# Fitting an antibody to the charged face of an HxlR regulator

Charged side chains are comfortable in water, and a binder that covers them has to offer something in return. That is the problem on this HxlR family transcriptional regulator from Bacillales, where a cluster of arginines shares the site with acidic residues and hydrophobic stretches of helix. The binder is an antibody Fv, numbered sequentially along each chain.

Target sequence: MATFLYQDRTFECPVQLSMNVIMGKWKVLVLWHVLRRPRRYGELKRLIQGISHKVLAETLKSLEEDGFLLRIDFHENPPHVEYQLTDQGRELEPVLLALQQWGMRYKTESLT

Starting antibody: VH: EVQLVESGGGLIQPGGSLRLSCAASGLTIRDHYMSWVRQAPGKGLEWVSVILYSGITLYADSVKGRFTISRDNSKNTLYLQMNSLRAEDTAVYYCARLPYPRGSWGQGTLVTVSS VL: DIQMTQSPSSLSASVGDRVTITCQASQDIFDFLNWYQQKPGKAPKLLIYDADILDTGVPSRFSGSGSGTDFTFTISSLQPEDIATYYCQQDLVFPWTFGQGTRLEIK

The predicted pose of the binder on its target:
């Protein structure tokens, strides 16, 4: 089977590359919640059960550095900071919606 | 401040067409899910349509094939083209940023479909 | 489609009473449930999102609870300005759907 190289890693198909770029242990959950609307840190911590403060902060930083999230500081008292999708992050919309729709069908039909 | 101002409502006969507009200020409509929600007189709220970030449009079954949501990002304006109108389409039509905190709804525009 | 069923359809209560409205989803919607207040002649106003988070500026007498399919909206001490129709709404999957509404009146 033919393979291809991207950023010094070997991939067999474009779907594998997509999974490698956007799928981390917690990245998809953060992206999915922020897709719906901008989120504060505390909202994400509550919505993503089992994530530690350290891991959430690292995940957010990673998504910012990868160009999917934008951290917006409104410079208010008390502090008001939100995370929203960048234009690149918004390009994931059809992918995340398809995953959600398939997951809901799977839950209904297979897991009852 | 965020403002959503609907216009284009009125009285129309069954089978007719209307185009609703929603002028937005204080937000950039391309960056949000923008919806139309309607409310028949004395009735509850019904979601009608949404336009997503990518331009994907989705519709309630009751309006599918007759209504078209669109946006003009250069004018920061959302539209709802309503064709083949029926008496049951009579409602106040709201433009709304859903799902979003802090109440991003317009005040509504009345559409009456009557002989 | 996910149907949202509210109970009761209407309710009368006295100032100071505890008011409870329920909302039931036809399938699991996790925490993706919002509560709106609509006063006569006005656009709806969001009170609670994600089942239990109060929107900015919403008085603390309002609260929400529940997850999955069964949700509860509570006014701990009813005030005269709370006369309105209240709607639940799911925003997990399209089409987004509202409950039929609960009309609240003061005795």
């Amino acid at each position: 089977m033919a393979t291809f190289l991207y950023q010094d890693r070997t991939f067999e198909c474009p779907v594998q590359l997509s999974m490698n770029v956007i799928m981390g242990k917690w990245k998809v959950l953060v992206l999915w919640h922020v897709l719906r609307r901008p989120r504060r840190y505390g909202e994400l911590k509550r919505l993503i059960q089992g994530i530690s403060h350290k891991v959430l902060a690292e995940t957010l930083k990673s998504l910012e550095e990868d160009g999917f999230l934008l951290r917006i500081d409104f410079h208010e008292n008390p502090p008001h900071v939100e995370y929203q999708l960048t234009d690149q992050g918004r390009e994931l919309e059809p992918v995340l919606l398809a995953l959600q729709q398939w997951g809901m069908r799977y839950k209904t039909e297979s897991l009852t | 401040e965020v403002q959503l101002v609907e216009s284009g409502g009125g009285l129309i006969q069954p089978g007719g067409s209307l185009r609703l507009s929603c002028a937005a200020s204080g937000l950039t409509i391309r960056d949000h899910y923008m919806s139309w929600v309607r409310q028949a007189p004395g009735k509850g709220l019904e979601w009608v349509s949404v336009i997503l970030y990518s331009g994907i449009t989705l519709y309630a079954d009751s309006v599918k094939g007759r209504f078209t949501i669109s946006r003009d990002n250069s004018k920061n304006t959302l539209y709802l083209q309503m064709n083949s109108l029926r008496a049951e389409d009579t409602a106040v039509y709201y433009c709304a940023r859903l799902p979003y905190p802090r109440g991003s709804w317009g005040q509504g525009t009345l559409v009456t479909v009557s002989s | 489609d996910i149907q949202m069923t509210q109970s009761p359809s209407s309710l009368s209560a006295s100032v100071g009473d505890r008011v409870t409205i329920t909302c039931q989803a036809s399938q699991d919607i996790f925490d993706f449930l919002n509560w709106y207040q609509q006063k006569p002649g006005k656009a709806p106003k969001l009170l609670i999102y994600d089942a239990d988070i109060l929107d900015t500026g919403v008085p603390s007498r309002f609260s929400g609870s529940g997850s999955g399919t069964d949700f509860t909206f509570t006014i701990s001490s009813l005030q005269p300005e709370d006369i309105a129709t209240y709607y639940c709404q799911q925003d997990l999957v399209f089409p987004w759907t509202f409950g039929q509404g609960t009309r609240l009146e003061i005795k």

All structures and outcomes here are computed rather than measured, so the effects on binding may be mistaken. Each variant is compared with the parent, the best design up to that point.

## The light chain and the arginine cluster

What happens on changing light-chain tyrosine 49 to histidine? The modelled interaction stays about as strong. This framework tyrosine lies against the target's Arg37 and hydrogen bonds to its Glu43. Histidine keeps the packing and bonds to Arg37 instead, apparently a fair exchange. The parent keeps tyrosine.

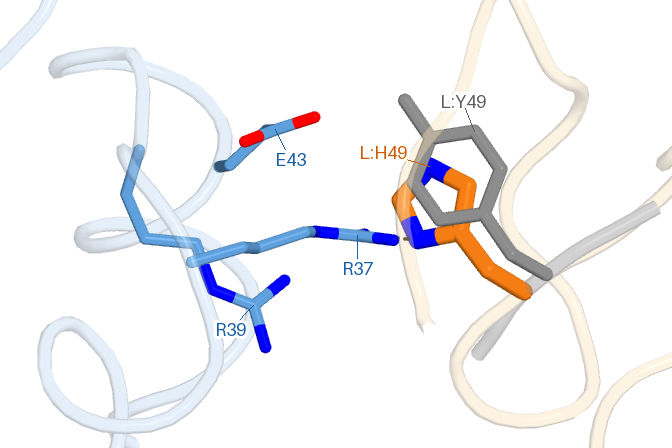
Light-chain tyrosine 49 to histidine beside target Arg37, Arg39 and Glu43, with the old side chain gray, the new one orange and target residues blue. Only one of the repeated predictions is pictured each time, with dashes for its possible hydrogen bonds; a bond that most other predictions lack is treated as absent in the text.

How does light-chain aspartate 91 to leucine fare? It underperforms in silico. In CDR-L3, Asp91 holds the target's Arg36 through a salt bridge and a backbone hydrogen bond. Leucine has no charge to offer an arginine, a likely cost, but the variant's pose is too uncertain for its contacts to be read. Aspartate stays.

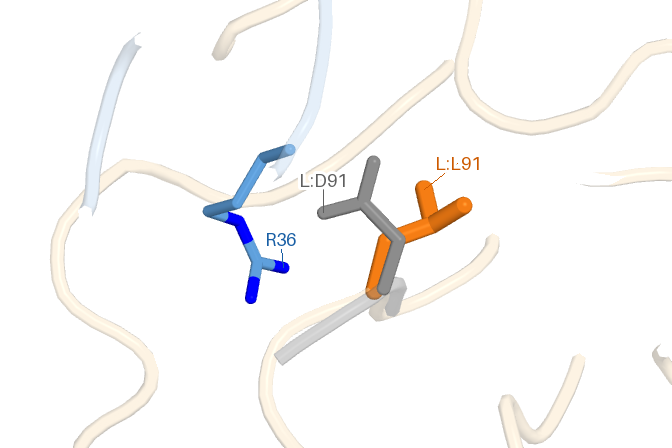
Light-chain aspartate 91 to leucine, with target Arg36.

And next door, light-chain leucine 92 to threonine? By the model, binding is about as likely as before. Leucine packs against the target's Trp32 and Met104, and its backbone bonds to Arg36 and Gln100. The smaller threonine keeps only the Gln100 bond. New contacts may compensate, including one between light-chain Phe30 and target Met104. The mutation is not adopted.

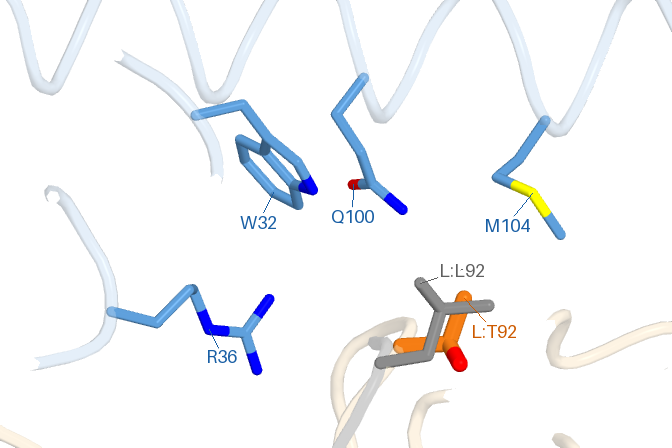
Light-chain leucine 92 to threonine, with target Trp32, Arg36, Gln100 and Met104.

What comes of light-chain aspartate 52 to phenylalanine? The modelled interaction gets stronger. This CDR-L2 position gives up a salt bridge with the target's Arg46 and instead packs against both Arg46 and Leu47. An arginine has a flat tip and a hydrocarbon stem, and covering it with a ring may be worth more than an ion pair that competes with water. This variant becomes the parent.

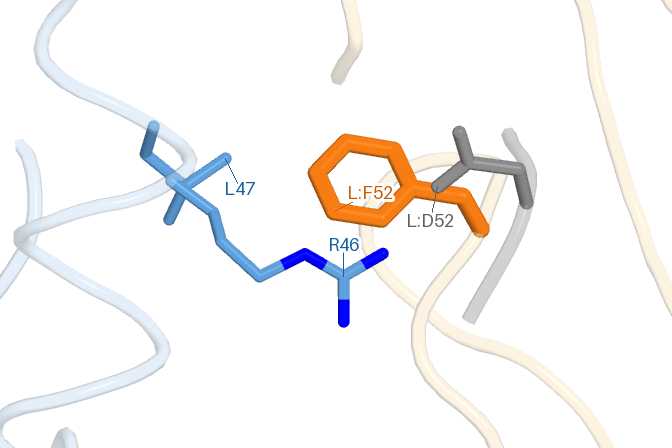
Light-chain aspartate 52 to phenylalanine, with target Arg46 and Leu47.

What about light-chain aspartate 50 to alanine, in the same loop? The model makes this variant less likely to bind. Asp50 forms salt bridges with the target's Arg37 and Arg39 and rests against Leu47, whereas alanine only grazes Leu47. The charge seems to matter here, and a methyl group supplies little in its place. Asp50 is retained.

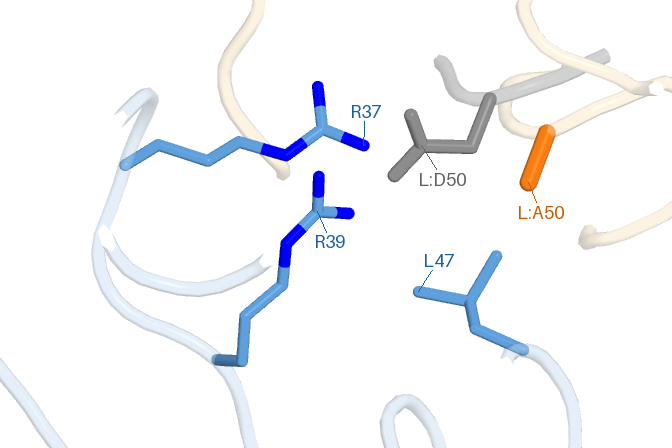
Light-chain aspartate 50 to alanine, with target Arg37, Arg39 and Leu47.

With light-chain Phe52 in place, what does light-chain tyrosine 49 to histidine do? Again, the modelled strength hardly moves. Tyrosine packs against the target's Arg37 and Glu43 and hydrogen bonds to the latter, while histidine merely brushes these residues and Arg39. Tyrosine stays, though its contacts appear to be dispensable.

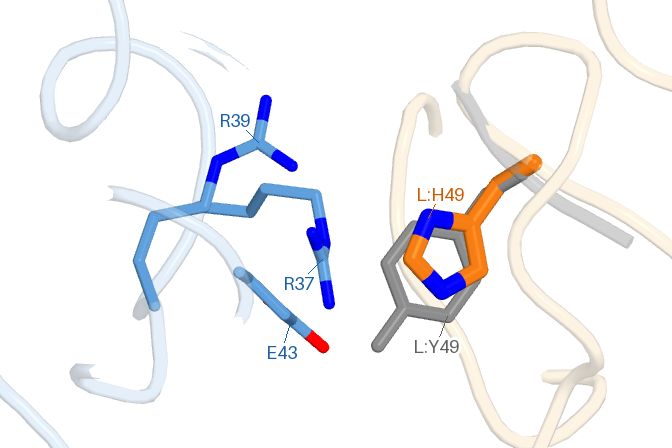
Light-chain tyrosine 49 to histidine in the Phe52 parent, with target Arg37, Arg39 and Glu43.

## The heavy-chain loops

Does heavy-chain proline 99 to leucine make a difference? The variant performs on a par with the parent in silico. This CDR-H3 proline touches the target's Arg36 and Arg37, while leucine touches only Arg36. Light-chain Asp91 gains a salt bridge to Arg36, which may balance the loss. Proline is kept.

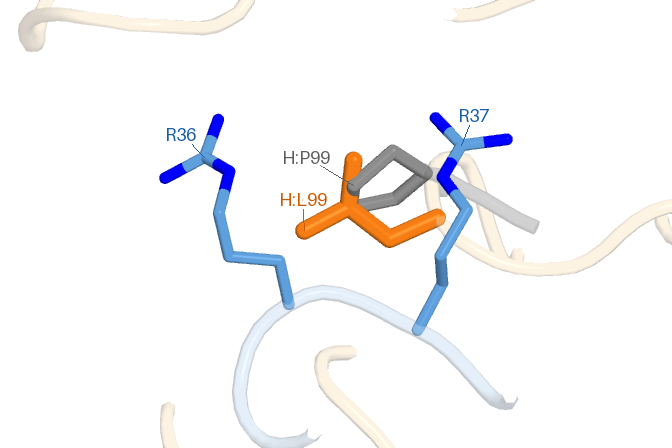
Heavy-chain proline 99 to leucine, with target Arg36 and Arg37.

What is the effect of heavy-chain tyrosine 53 to glutamine? The modelled interaction weakens. From CDR-H2, tyrosine packs against the target's Leu35, Arg90 and Glu93, and hydrogen bonds to the backbone of Leu35. Glutamine preserves that bond and adds one to Arg90, but loses the packing against Leu35 and Glu93. Hydrogen bonds evidently do not replace the ring's broad surface, and tyrosine remains.

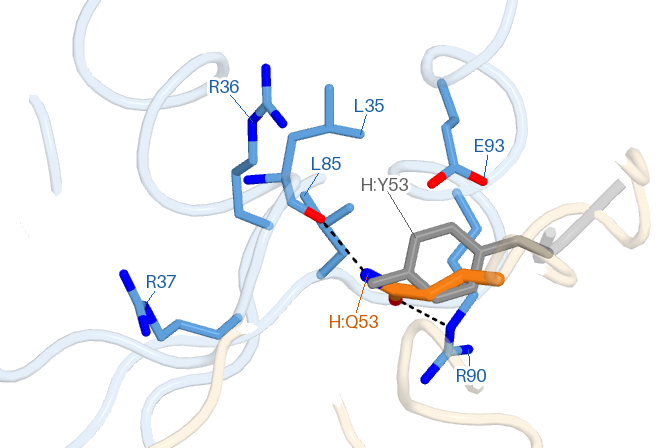
Heavy-chain tyrosine 53 to glutamine, with target Leu35, Arg36, Arg37, Leu85, Arg90 and Glu93.

## CDR-L1 and CDR-L2

Where does light-chain aspartate 31 to isoleucine lead? This variant outperforms the parent in silico. Both side chains only skim the target's Leu47, so direct contacts do not explain the gain. A nonpolar residue may be easier to accommodate beside leucine, or the benefit may lie elsewhere: light-chain Asp91 gains a salt bridge to target Arg36, and light-chain Phe30 meets target Lys107, though other packing is lost. Ile31 is carried forward.

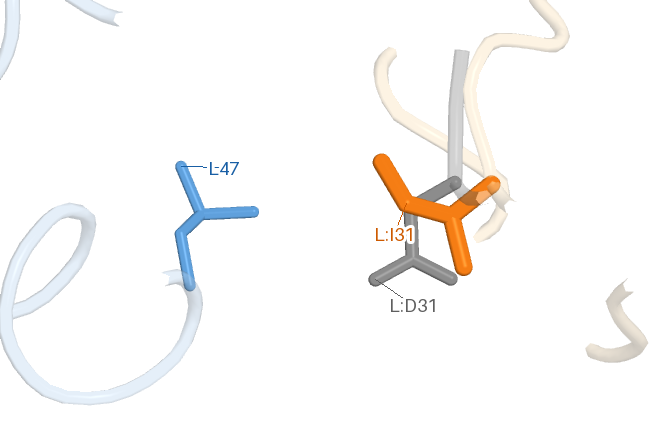
Light-chain aspartate 31 to isoleucine, with target Leu47.

How does the interface take light-chain isoleucine 53 to lysine? Binding becomes less likely, by the model. Isoleucine packs against the target's Glu43. Lysine might in principle pair with that acid, but instead loses the contact and brings its positive charge near target Arg46. Repulsion is a plausible cause, and isoleucine stays.

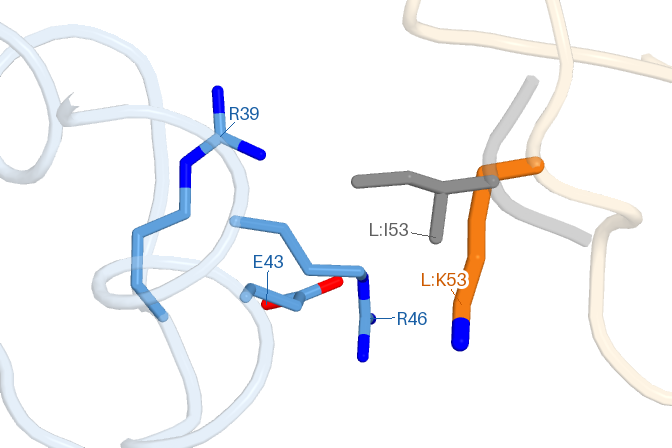
Light-chain isoleucine 53 to lysine, with target Arg39, Glu43 and Arg46.

What follows from light-chain phenylalanine 32 to leucine? The modelled interaction is essentially unchanged. In this parent the ring lies against the target's His33, while leucine settles against Trp32 and Arg36. Either hydrophobic shape seems to find a surface to cover. The parent retains phenylalanine.

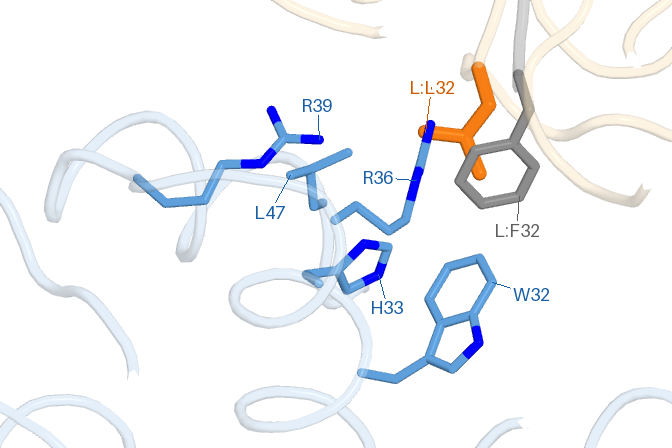
Light-chain phenylalanine 32 to leucine, with target Trp32, His33, Arg36, Arg39 and Leu47.

## Around the target's Glu93 and Arg36

What does heavy-chain tyrosine 33 to tryptophan bring? By the model, the variant is more likely to bind. The CDR-H1 tyrosine packs against the target's Glu93 and hydrogen bonds to it. Tryptophan, which also has a hydrogen bond donor, keeps the bond while its larger ring system packs against target Leu35 and Leu97. Covering these leucines without abandoning the acid probably accounts for the gain. Trp33 joins the parent.

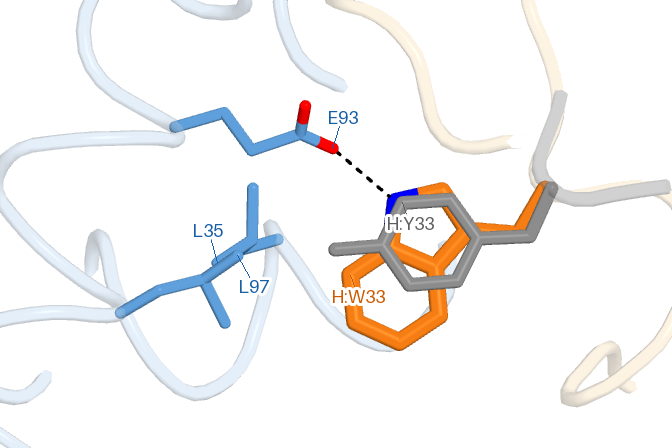
Heavy-chain tyrosine 33 to tryptophan, with target Leu35, Glu93 and Leu97.

How does light-chain aspartate 91 to glutamine compare? It gives a weaker modelled interaction. Asp91 now forms salt bridges with both Arg36 and Arg37 of the target. Glutamine keeps the backbone bond to Arg36 and hydrogen bonds to Arg37, but it is neutral. Together with the leucine result, this suggests that the position needs negative charge and that polarity alone is not enough. Aspartate is kept.

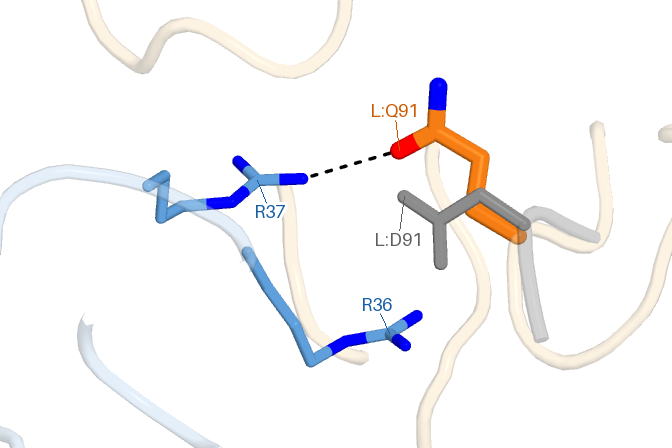
Light-chain aspartate 91 to glutamine, with target Arg36 and Arg37.

What if the mutation is heavy-chain leucine 52 to valine? The variant underperforms the parent in silico. Both residues pack against the target's Glu93, so the local contacts offer no clear reason. The shorter side chain may let the antibody shift: light-chain Asp28 loses its salt bridge to target Lys107, and light-chain Asp50 comes close to the similarly charged target Glu43. Leucine stays.

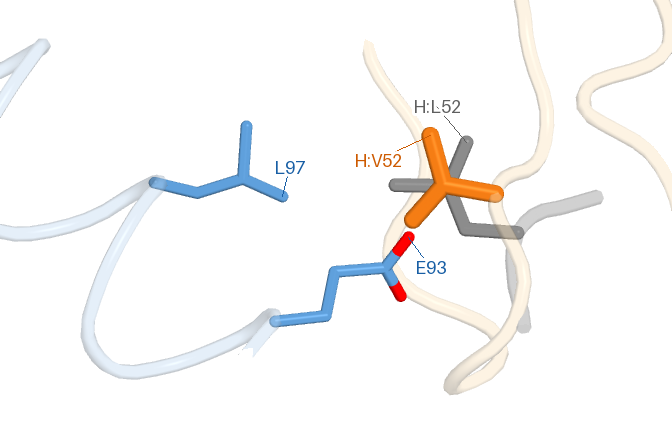
Heavy-chain leucine 52 to valine, with target Glu93 and Leu97.

## CDR-L2 and CDR-H2

What results from light-chain threonine 56 to glutamate? The model finds it neither more nor less likely to bind. Threonine hydrogen bonds to the target's Arg40. Glutamate makes no salt bridge there and sits near target Glu76, another acid. That this costs so little suggests a loosely constrained position, and threonine is left in place.

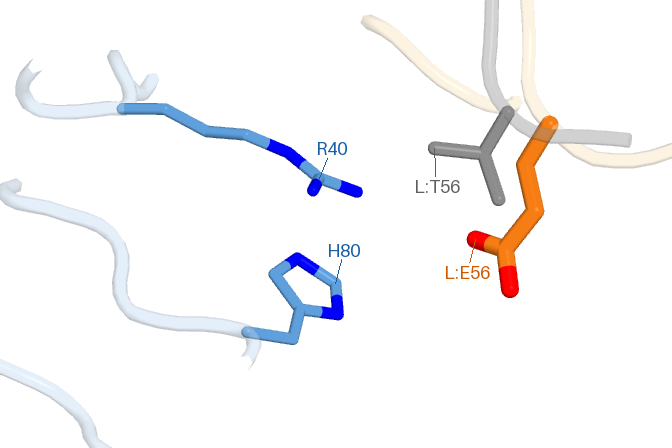
Light-chain threonine 56 to glutamate, with target Arg40 and His80.

And heavy-chain tyrosine 53 to aspartate? The modelled interaction gets far weaker. Aspartate forms a salt bridge with the target's Arg90, but loses tyrosine's packing and hydrogen bonds with Leu35 and Glu93, and places a negative charge beside Glu93. Like glutamine, it lacks the ring, and the added repulsion probably deepens the loss. Tyr53 is retained.

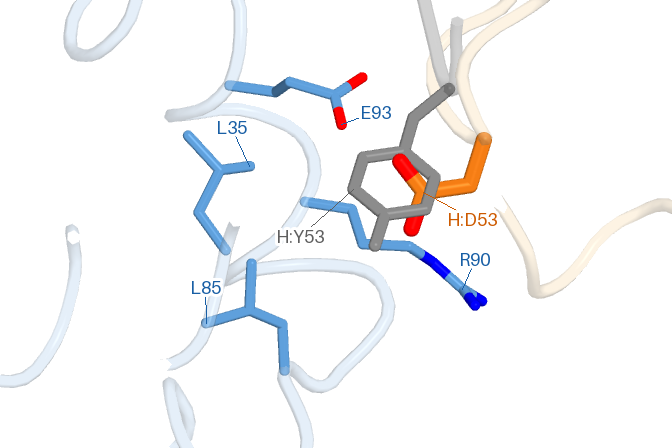
Heavy-chain tyrosine 53 to aspartate, with target Leu35, Leu85, Arg90 and Glu93.

Does light-chain phenylalanine 52 to tyrosine change anything? In silico, the two perform about equally. Each ring lies against the target's Arg46, and the added hydroxyl finds no hydrogen bond partner on the target. The ring appears to be what counts, and phenylalanine stays.

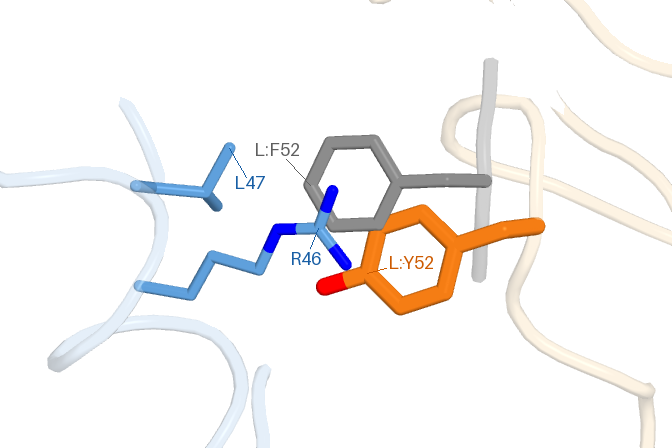
Light-chain phenylalanine 52 to tyrosine, with target Arg46 and Leu47.

## The whole interface

The best design combines light-chain aspartate 52 to phenylalanine, light-chain aspartate 31 to isoleucine and heavy-chain tyrosine 33 to tryptophan. It far outperforms the starting antibody in silico, although its predicted interface is only moderately confident.

Final antibody: VH: EVQLVESGGGLIQPGGSLRLSCAASGLTIRDHWMSWVRQAPGKGLEWVSVILYSGITLYADSVKGRFTISRDNSKNTLYLQMNSLRAEDTAVYYCARLPYPRGSWGQGTLVTVSS VL: DIQMTQSPSSLSASVGDRVTITCQASQDIFIFLNWYQQKPGKAPKLLIYDAFILDTGVPSRFSGSGSGTDFTFTISSLQPEDIATYYCQQDLVFPWTFGQGTRLEIK

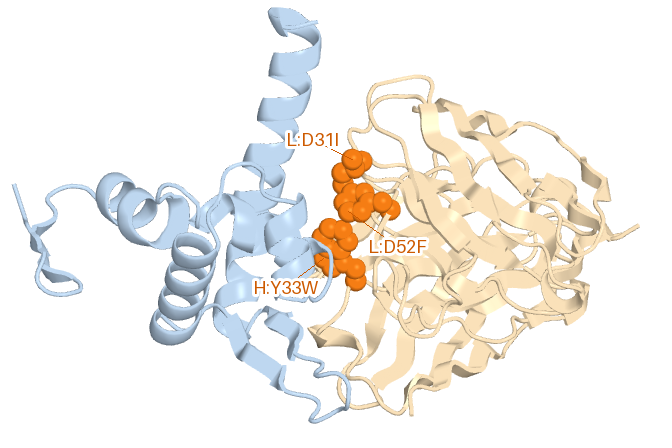
The final complex, with the target pale blue, the antibody pale orange and the side chains that differ from the start as orange spheres.

So what does this target want from a binder? The predictions favor acids at light-chain 50 and 91, paired with the target's Arg36, Arg37 and Arg39, but an aromatic ring at light-chain 52, against target Arg46. Around the target's Leu35, Glu93 and Leu97, they favor large aromatics that can also hydrogen bond, namely heavy-chain Trp33 and Tyr53, with leucine at heavy-chain 52. Isoleucine is preferred to aspartate at light-chain 31, for less certain reasons. Light-chain 32, 49, 56 and 92 and heavy-chain 99 tolerate the substitutions tried.

The predictions argue against neutralizing light-chain Asp50 or Asp91, shortening heavy-chain Leu52, or trading heavy-chain Tyr53 for a smaller polar residue. They also disfavor a charge that lands beside its own kind in the main contact area, as light-chain Lys53 does near target Arg46 and heavy-chain Asp53 does near target Glu93.